# Substitutions in a nanobody directed at a bacterial copper chaperone

The nanobody covered a largely helical patch of a bacterial copper chaperone, where an exposed proline, phenylalanine and tyrosine lay beside charged side chains. Every structure and every judgment of binding here came from computation, not experiment.

Target sequence: MASLTVLSGLIEERHPISTRSRQVMKKQWLMAMIIGLVLAQGAWAAGKHYEMRVDGLACPFCAYGIEKKFKAIEGVEAIDVDLDKGLVSVDTGDEVTFTDEQMKQLFGDSGFTYRSMKVTPR

Starting nanobody: QVQLQESGGGSVQAGGSLTLSCAASGYTDSLDAEGWFRQAPGKENEGVAAIYIETGKATYADSVKGRFTISRDNAKDTVYLRMNSLKPEDTAIYYCASISKSSRSGSTPDYWGQGTQVTVSS

Backbone model:
């Protein structure tokens, strides 16, 4: 009894890849575009740089006290107090907004005189 | 509680040098900044120098910048004020002071020493 179960397995391997390759490449292009948009949004999420002019920064502990006050504010990322220039520099996230009235009160409560503020993107 | 003990005061000629020491004892791990204040006869108390314990950052009053140096030995919980090129105007009682990590003001010292006299004669 010769059992001829020769499977025609050679016929099934013709051109299955070309159509699936196009769909896979379309998905990879969409994923790359989505990833690119996410990275661009990440690069776009720059913060703010505030520079405040303040009079009365003559006391050495004042730098420490000012730094502590700003570090307690959510979204503050860095602070520098330059006693010689009377300059307070603060880096924040985009969501943080300081106003002149807020800064006048913050510095005034510590006995300093708030003069001005400049904000720039970073 | 924290106790602060000054030493190293005395009399010196104008142009001379003197080094003050302040040893902290008790719950010194609670401290975040230390420094020196001074009070001349008939004048208000003024800040001289401060140092951040963790980073070693130092700040100075304009009247002493370039002449005085603050430093801290963290192993001994001792802060130093090296005073060079002394002037008669530097004559005062010098007080060691410290700010705790839990201080709400951040700029008003929580602990004070007893004071040490520095006299600079012309």
């Amino acid at each position: 009894m010769a059992s001829l179960t020769v499977l025609s397995g050679l016929i099934e391997e013709r051109h299955p890849i070309s159509t699936r390759s196009r769909q896979v490449m379309k998905k990879q292009w969409l994923m790359a575009m989505i990833i690119g948009l996410v990275l661009a949004q990440g690069a776009w999420a720059a913060g703010k740089h505030y520079e405040m002019r303040v009079d009365g920064l003559a006391c050495p502990f004042c730098a420490y006290g000012i730094e502590k006050k700003f570090k307690a504010i959510e979204g503050v990322e860095a602070i520098d107090v330059d006693l010689d220039k009377g300059l307070v520099s603060v880096d924040t996230g985009d969501e943080v907004t300081f106003t002149d009235e807020q800064m006048k009160q913050l510095f005034g409560d510590s006995g300093f005189t708030y003069r001005s503020m400049k904000v720039t993107p970073r | 509680q924290v106790q602060l003990q000054e030493s190293g005061g005395g009399s010196v000629q104008a142009g001379g040098s003197l080094t003050l020491s302040c040893a902290a004892s008790g719950y010194t791990d609670s401290l975040d900044a230390e420094g020196w204040f001074r009070q001349a006869p008939g004048k208000e108390n003024e800040g001289v120098a401060a140092i951040y314990i963790e980073t070693g950052k130092a700040t100075y009053a304009d009247s002493v910048k370039g002449r005085f140096t603050i430093s801290r030995d963290n192993a001994k919980d001792t802060v130093y004020l090296r005073m060079n090129s002394l002037k008669p105007e530097d004559t005062a009682i010098y007080y060691c002071a410290s700010i705790s990590k839990s201080s709400r003001s951040g700029s008003t010292p929580d602990y004070w020493g007893q004071g040490t006299q520095v006299t600079v004669s012309s």

Residues are numbered sequentially along each chain, not by an antibody scheme. At the start, target F61 lay against binder F37, A50, I99 and P109, and target Y64 against binder D32, A33, Y52 and I99. Binder K57 and K65 formed salt bridges with target E67 and D84, respectively.

All substitutions were in the binder's three recognition loops, CDR1 to CDR3. Each variant was compared with the baseline, meaning the best design up to that point.

## 1. G35→V/A50→S

G35→V in CDR1 and A50→S in CDR2 made binding less likely, by the model. G35 had grazed target F61, while A50 had rested against P60 and F61. The variant could not be placed reliably, so its contacts were unknown. Either added bulk or a polar hydroxyl may have disturbed the hydrophobic space around that ring.

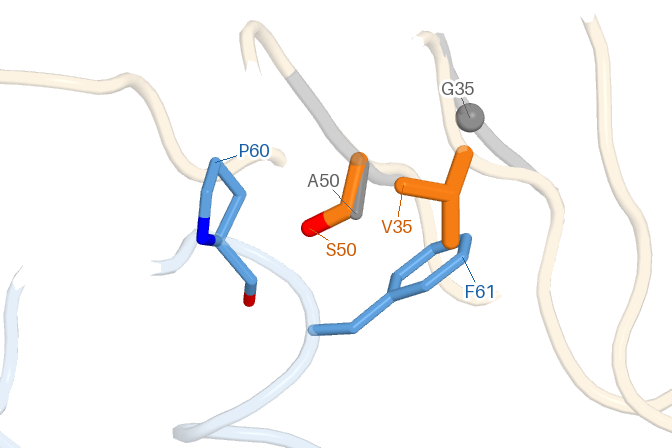
A50→S and G35→V overlaid on the earlier pose near target P60 and F61, with old side chains gray, new ones orange and target residues blue. The close-ups each come from a single predicted structure, whose polar contacts are dashed; the description keeps to bonds found in a majority of the models.

## 2. D32→E/G35→N

The CDR1 pair D32→E/G35→N lowered the predicted likelihood of binding. D32 had lain against target Y64 and hydrogen-bonded to it, and G35 had bordered F61. No dependable complex emerged. Glutamate keeps the charge but reaches farther, which could have misplaced the hydrogen bond, although crowding by asparagine was equally plausible.

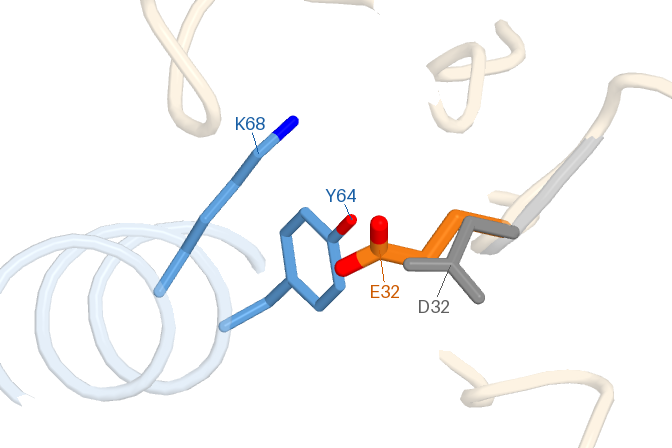
D32→E superimposed on the earlier pose, beside target Y64 and K68.

## 3. S107→A/P109→L

With S107→A/P109→L in CDR3, the model judged the nanobody less likely to bind. S107 had brushed target F61 and G65, and P109 had sat against F61; their replacements could not be located with confidence. Leucine is hydrophobic but lacks proline's backbone constraint, so the loop may have lost a useful shape.

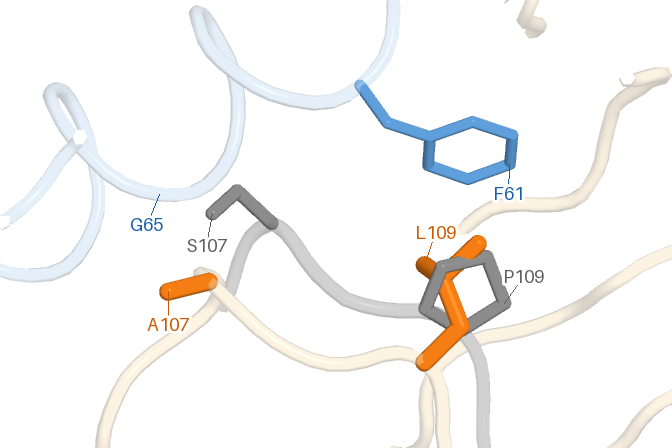
P109→L and S107→A with target F61 and G65.

## 4. S103→F/S107→R

Binding became less likely in the model after the CDR3 substitutions S103→F/S107→R. The backbone of S103 had hydrogen-bonded to target K68, while S107 had made only light contact with F61 and G65. The variant's orientation was uncertain. Arginine may have been unfavorable near target K68 and K69, or phenylalanine may have rearranged the loop.

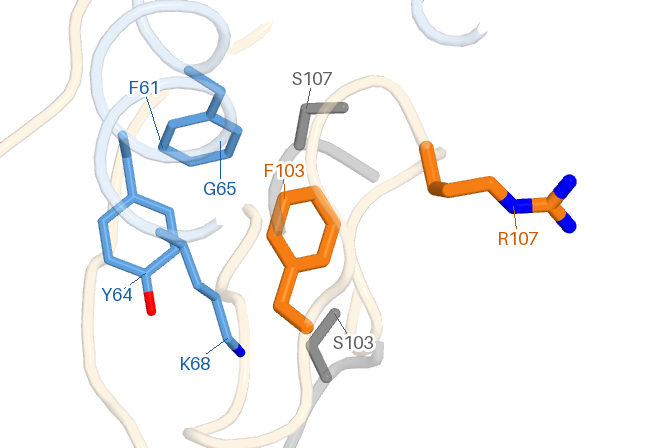
S107→R and S103→F laid onto the earlier pose, with target F61, Y64, G65 and K68.

## 5. D32→R/T59→D

Combining D32→R in CDR1 with T59→D in CDR2 gave a less likely binder, by the model. D32 had hydrogen-bonded to target Y64. T59 had bonded to the backbone of target P60 and leaned on P60 and L83. No reliable arrangement was found, but a carboxylate beside those nonpolar residues was a plausible cost, as was the charge reversal at position 32.

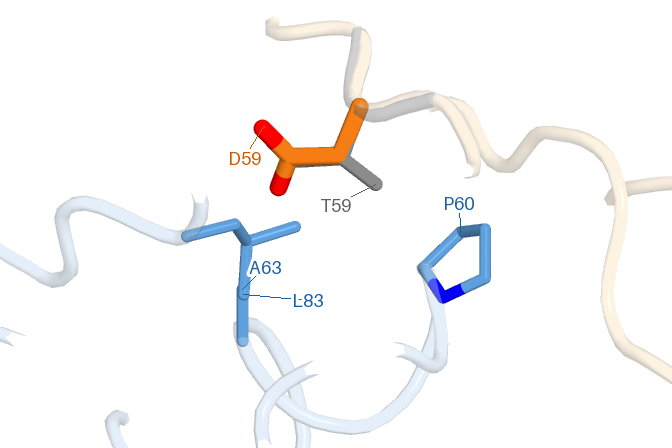
T59→D overlaid on the earlier pose, near target P60, A63 and L83.

## 6. G35→L/S107→R

The model rated G35→L/S107→R less likely to bind, and the starting design remained the baseline. Two small residues at the edge of target F61 became large ones, and the complex was left unresolved. Each position had now appeared in three unfavorable variants, but always with a second substitution, so neither could be blamed alone.

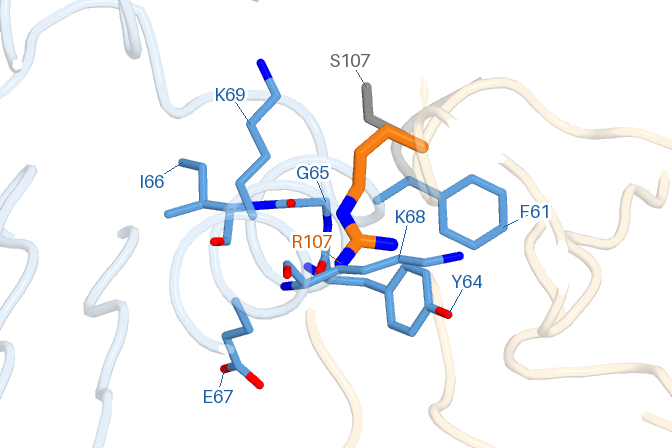
S107→R placed on the earlier pose, with target F61 and Y64 through K69.

## 7. S102→N/S107→F

S102→N/S107→F in CDR3 was more likely to bind, by the model, and became the baseline. Where S107 had only skimmed the surface, F107 settled against target C62, G65, I66, K69, S110 and F112. N102 made no consistent contact, whereas S102 had lightly touched target K68.

The contacts pointed to phenylalanine as the main contributor, although it was not tested alone. Target G65 has no side chain, which probably left room for a flat ring to reach the nonpolar groups around it.

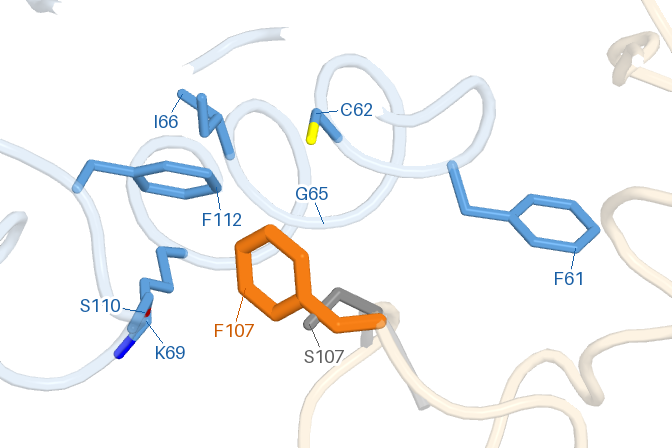
S107→F among target F61, C62, G65, I66, K69, S110 and F112.

## 8. G106→L/F107→M

G106→L/F107→M reduced the modelled likelihood of binding relative to the new baseline. L106 pressed against target G65, K68 and K69, where glycine had made only glancing contacts. M107 kept the ring's partners except K69. A flexible methionine may have filled the site less well, or the loop may have needed glycine's backbone freedom.

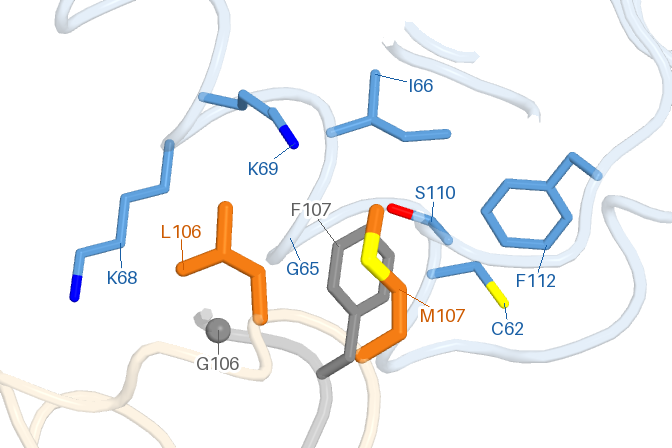
F107→M and G106→L with target C62, G65, I66, K68, K69, S110 and F112.

## 9. K57→V/S100→N

K57→V in CDR2 together with S100→N in CDR3 left the nanobody far less likely to bind, by the model. K57 had formed the salt bridge with target E67, whereas S100 had scarcely reached Y64. The variant had no trustworthy placement. Valine cannot pair with a carboxylate, making the lost bridge the simplest explanation, though an effect of N100 was not excluded.

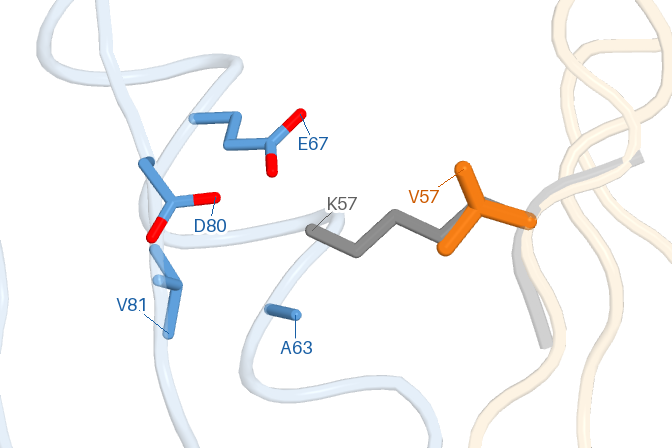
K57→V superimposed on the earlier pose, with target A63, E67, D80 and V81.

## 10. R104→H/F107→G

The predicted chance of binding fell with R104→H/F107→G in CDR3. G107 merely grazed target F61 and G65, giving up the ring's broad contact with I66, F112 and their neighbors. H104 lost arginine's faint contact with target K68. The result fitted the view that filling the site around target G65 mattered.

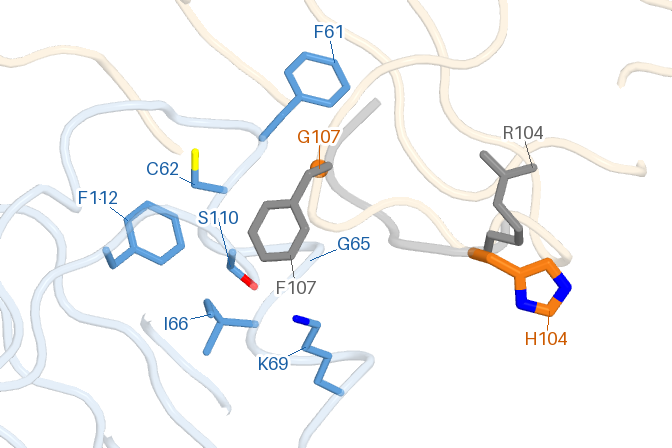
F107→G and R104→H, with target residues including F61, G65, I66 and F112.

## 11. T59→L/S105→D

T59→L in CDR2 and S105→D in CDR3 raised the modelled likelihood of binding, and both were carried forward. L59 gave up threonine's hydrogen bond to the target P60 backbone, but stayed against P60 and L83 and also reached A63. D105, like serine, only brushed target G65 and K68. Leucine probably suited its nonpolar surroundings, although attraction between aspartate and the nearby target lysine could also have helped.

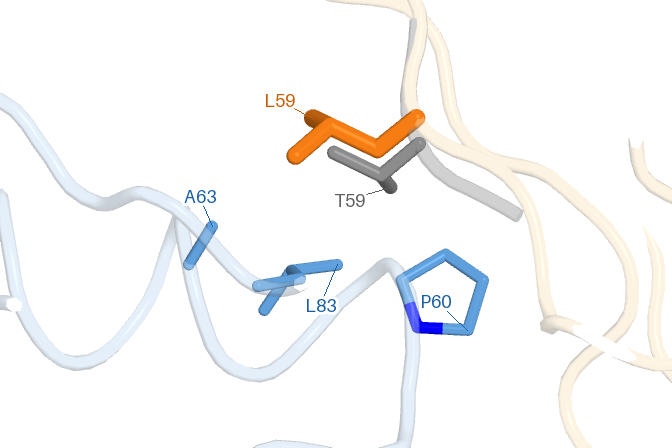
T59→L beside target P60, A63 and L83.

## 12. A33→V/Y52→W

With A33→V in CDR1 and Y52→W in CDR2, the model found binding more likely, and this variant became the baseline. V33 retained alanine's contact with target Y64 and added F61. W52 lost tyrosine's hydrogen bond to the Y64 backbone, but still lay against Y64 and E67 and hydrogen-bonded to E67. It also covered target A63, which binder L59 no longer did.

Both substitutions enlarged the nonpolar surface facing the helix, which may have tightened the fit. Their separate contributions were unknown.

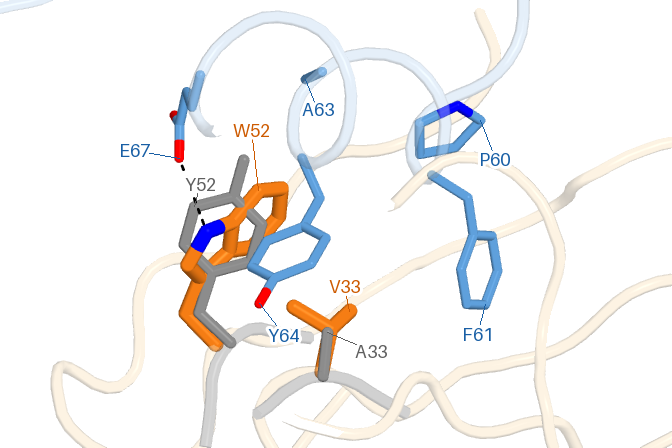
Y52→W and A33→V with target P60, F61, A63, Y64 and E67.

## 13. E34→M/S100→M

E34→M in CDR1 and S100→M in CDR3 left the predicted likelihood of binding about the same and were not kept. Before and after, position 34 was only marginally in contact with target F61, and position 100 with Y64. The added hydrophobic groups apparently found little target surface to cover.

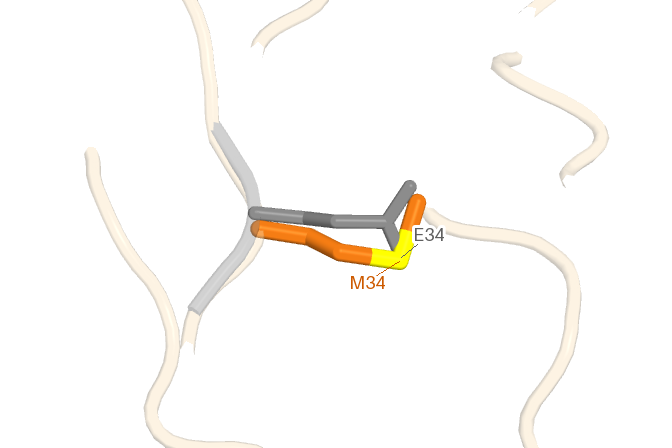
E34→M, with no target residue close enough to be drawn.

## 14. G35→E/F107→D

By the model, G35→E/F107→D was far less likely to bind. G35 had bordered target F61, and F107 had occupied the site lined by I66 and F112. No credible complex was obtained. Besides removing the ring, the pair introduced carboxylates at two largely nonpolar locations, where shedding water would probably have been costly.

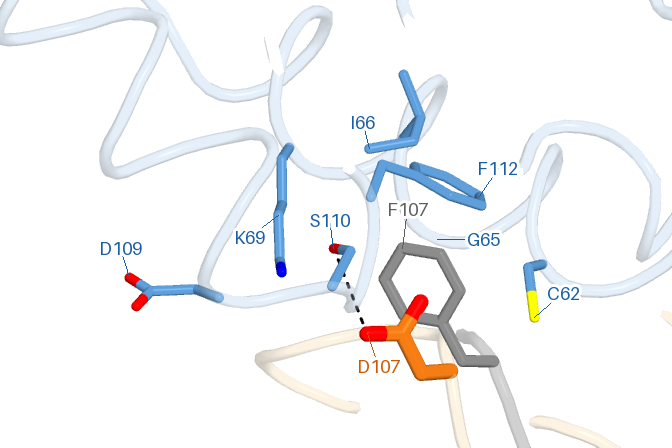
F107→D with target C62, G65, I66, K69, D109, S110 and F112.

## 15. E34→M/K101→N

The E34→M/K101→N variant was about as likely to bind as the baseline, by the model, and was set aside. M34 again stayed at the fringe of target F61. In CDR3, N101 lost the backbone hydrogen bond that K101 had made to target K68 and only skimmed Y64 and K68, while binder A97 gained contact with F61. These changes may have been minor or may have offset each other.

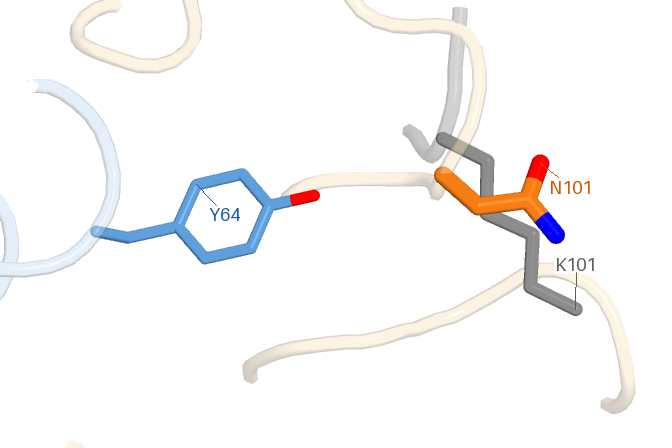
K101→N near target Y64.

## 16. L59→Q/I99→W

The modelled likelihood of binding dropped sharply with L59→Q in CDR2 and I99→W in CDR3. Q59 still met target P60 and L83, and W99 still met F61 and Y64, but binder F107 lost contact with target I66. The contacts alone did not explain so large a decline. Tryptophan may have displaced CDR3, or glutamine's amide may have fitted poorly against nonpolar partners.

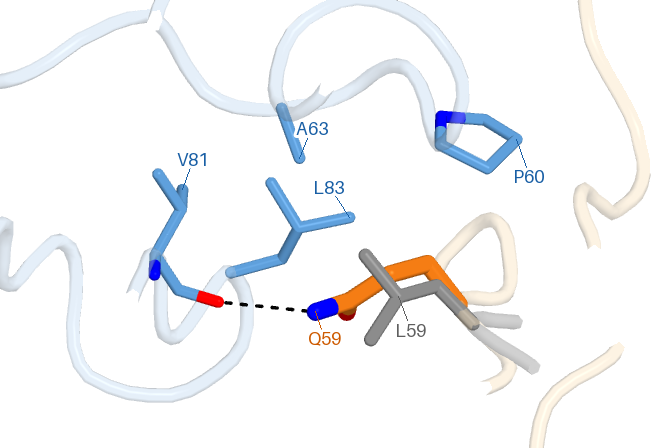
L59→Q with target P60, A63, V81 and L83.

## 17. L59→T/F107→V

L59→T/F107→V made binding far less likely in the model. T59 recovered its hydrogen bond to the target P60 backbone while still touching P60 and L83, and binder A61 gained contact with P60. However, V107 retained only target C62 from the ring's partners, and the backbone hydrogen bond between binder G106 and target G65 disappeared. Valine was probably too short for the site, and the loss of leucine may have added to the cost.

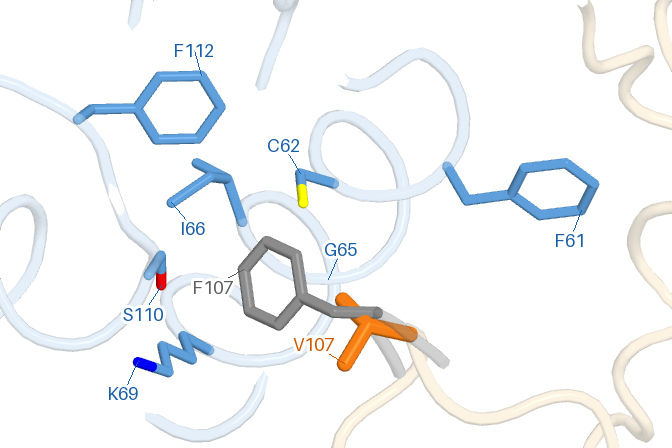
F107→V with target F61, C62, G65, I66, K69, S110 and F112.

## The final design and what the predictions favored

Variant 12 was the best overall and, by the model, far more likely to bind than the start, with a confidently predicted interface. It carried A33→V/Y52→W/T59→L/S102→N/S105→D/S107→F.

Final nanobody: QVQLQESGGGSVQAGGSLTLSCAASGYTDSLDVEGWFRQAPGKENEGVAAIWIETGKALYADSVKGRFTISRDNAKDTVYLRMNSLKPEDTAIYYCASISKNSRDGFTPDYWGQGTQVTVSS

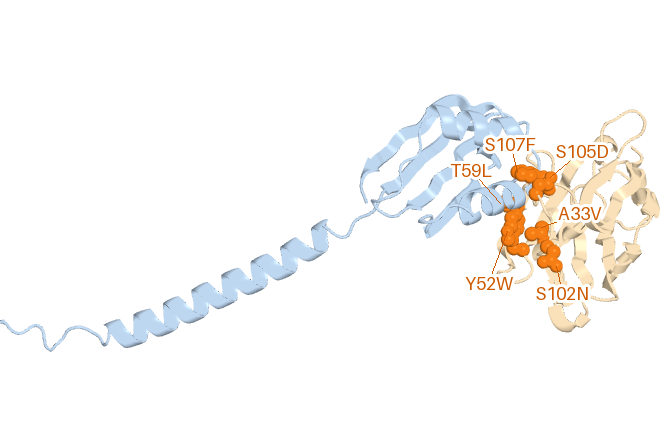
The final complex, with the target pale blue, the binder pale orange and side chains that differ from the start as orange spheres.

Because substitutions came in pairs, preferences at single positions remained inferences. The predictions favored hydrophobic coverage of the target's helical face, most consistently an aromatic ring at binder position 107, lying over target G65 and reaching I66 and F112. They also favored leucine at 59 against target P60 and L83, tryptophan at 52 against A63, Y64 and E67, and valine at 33 against F61 and Y64. Binder F37, A50 and I99 completed this core.

Around it, the favored design kept binder K57 and K65 paired with target E67 and D84, binder D32 hydrogen-bonded to target Y64, and the CDR3 backbone bonded to target G65 and K68. Positions 34 and 101 appeared tolerant of the changes tried. The predictions disfavored variants that replaced glycine at 35, enlarged I99, removed the positive charge at 57, put a polar or charged group at 59, or exchanged the ring at 107 for a small, flexible or charged side chain.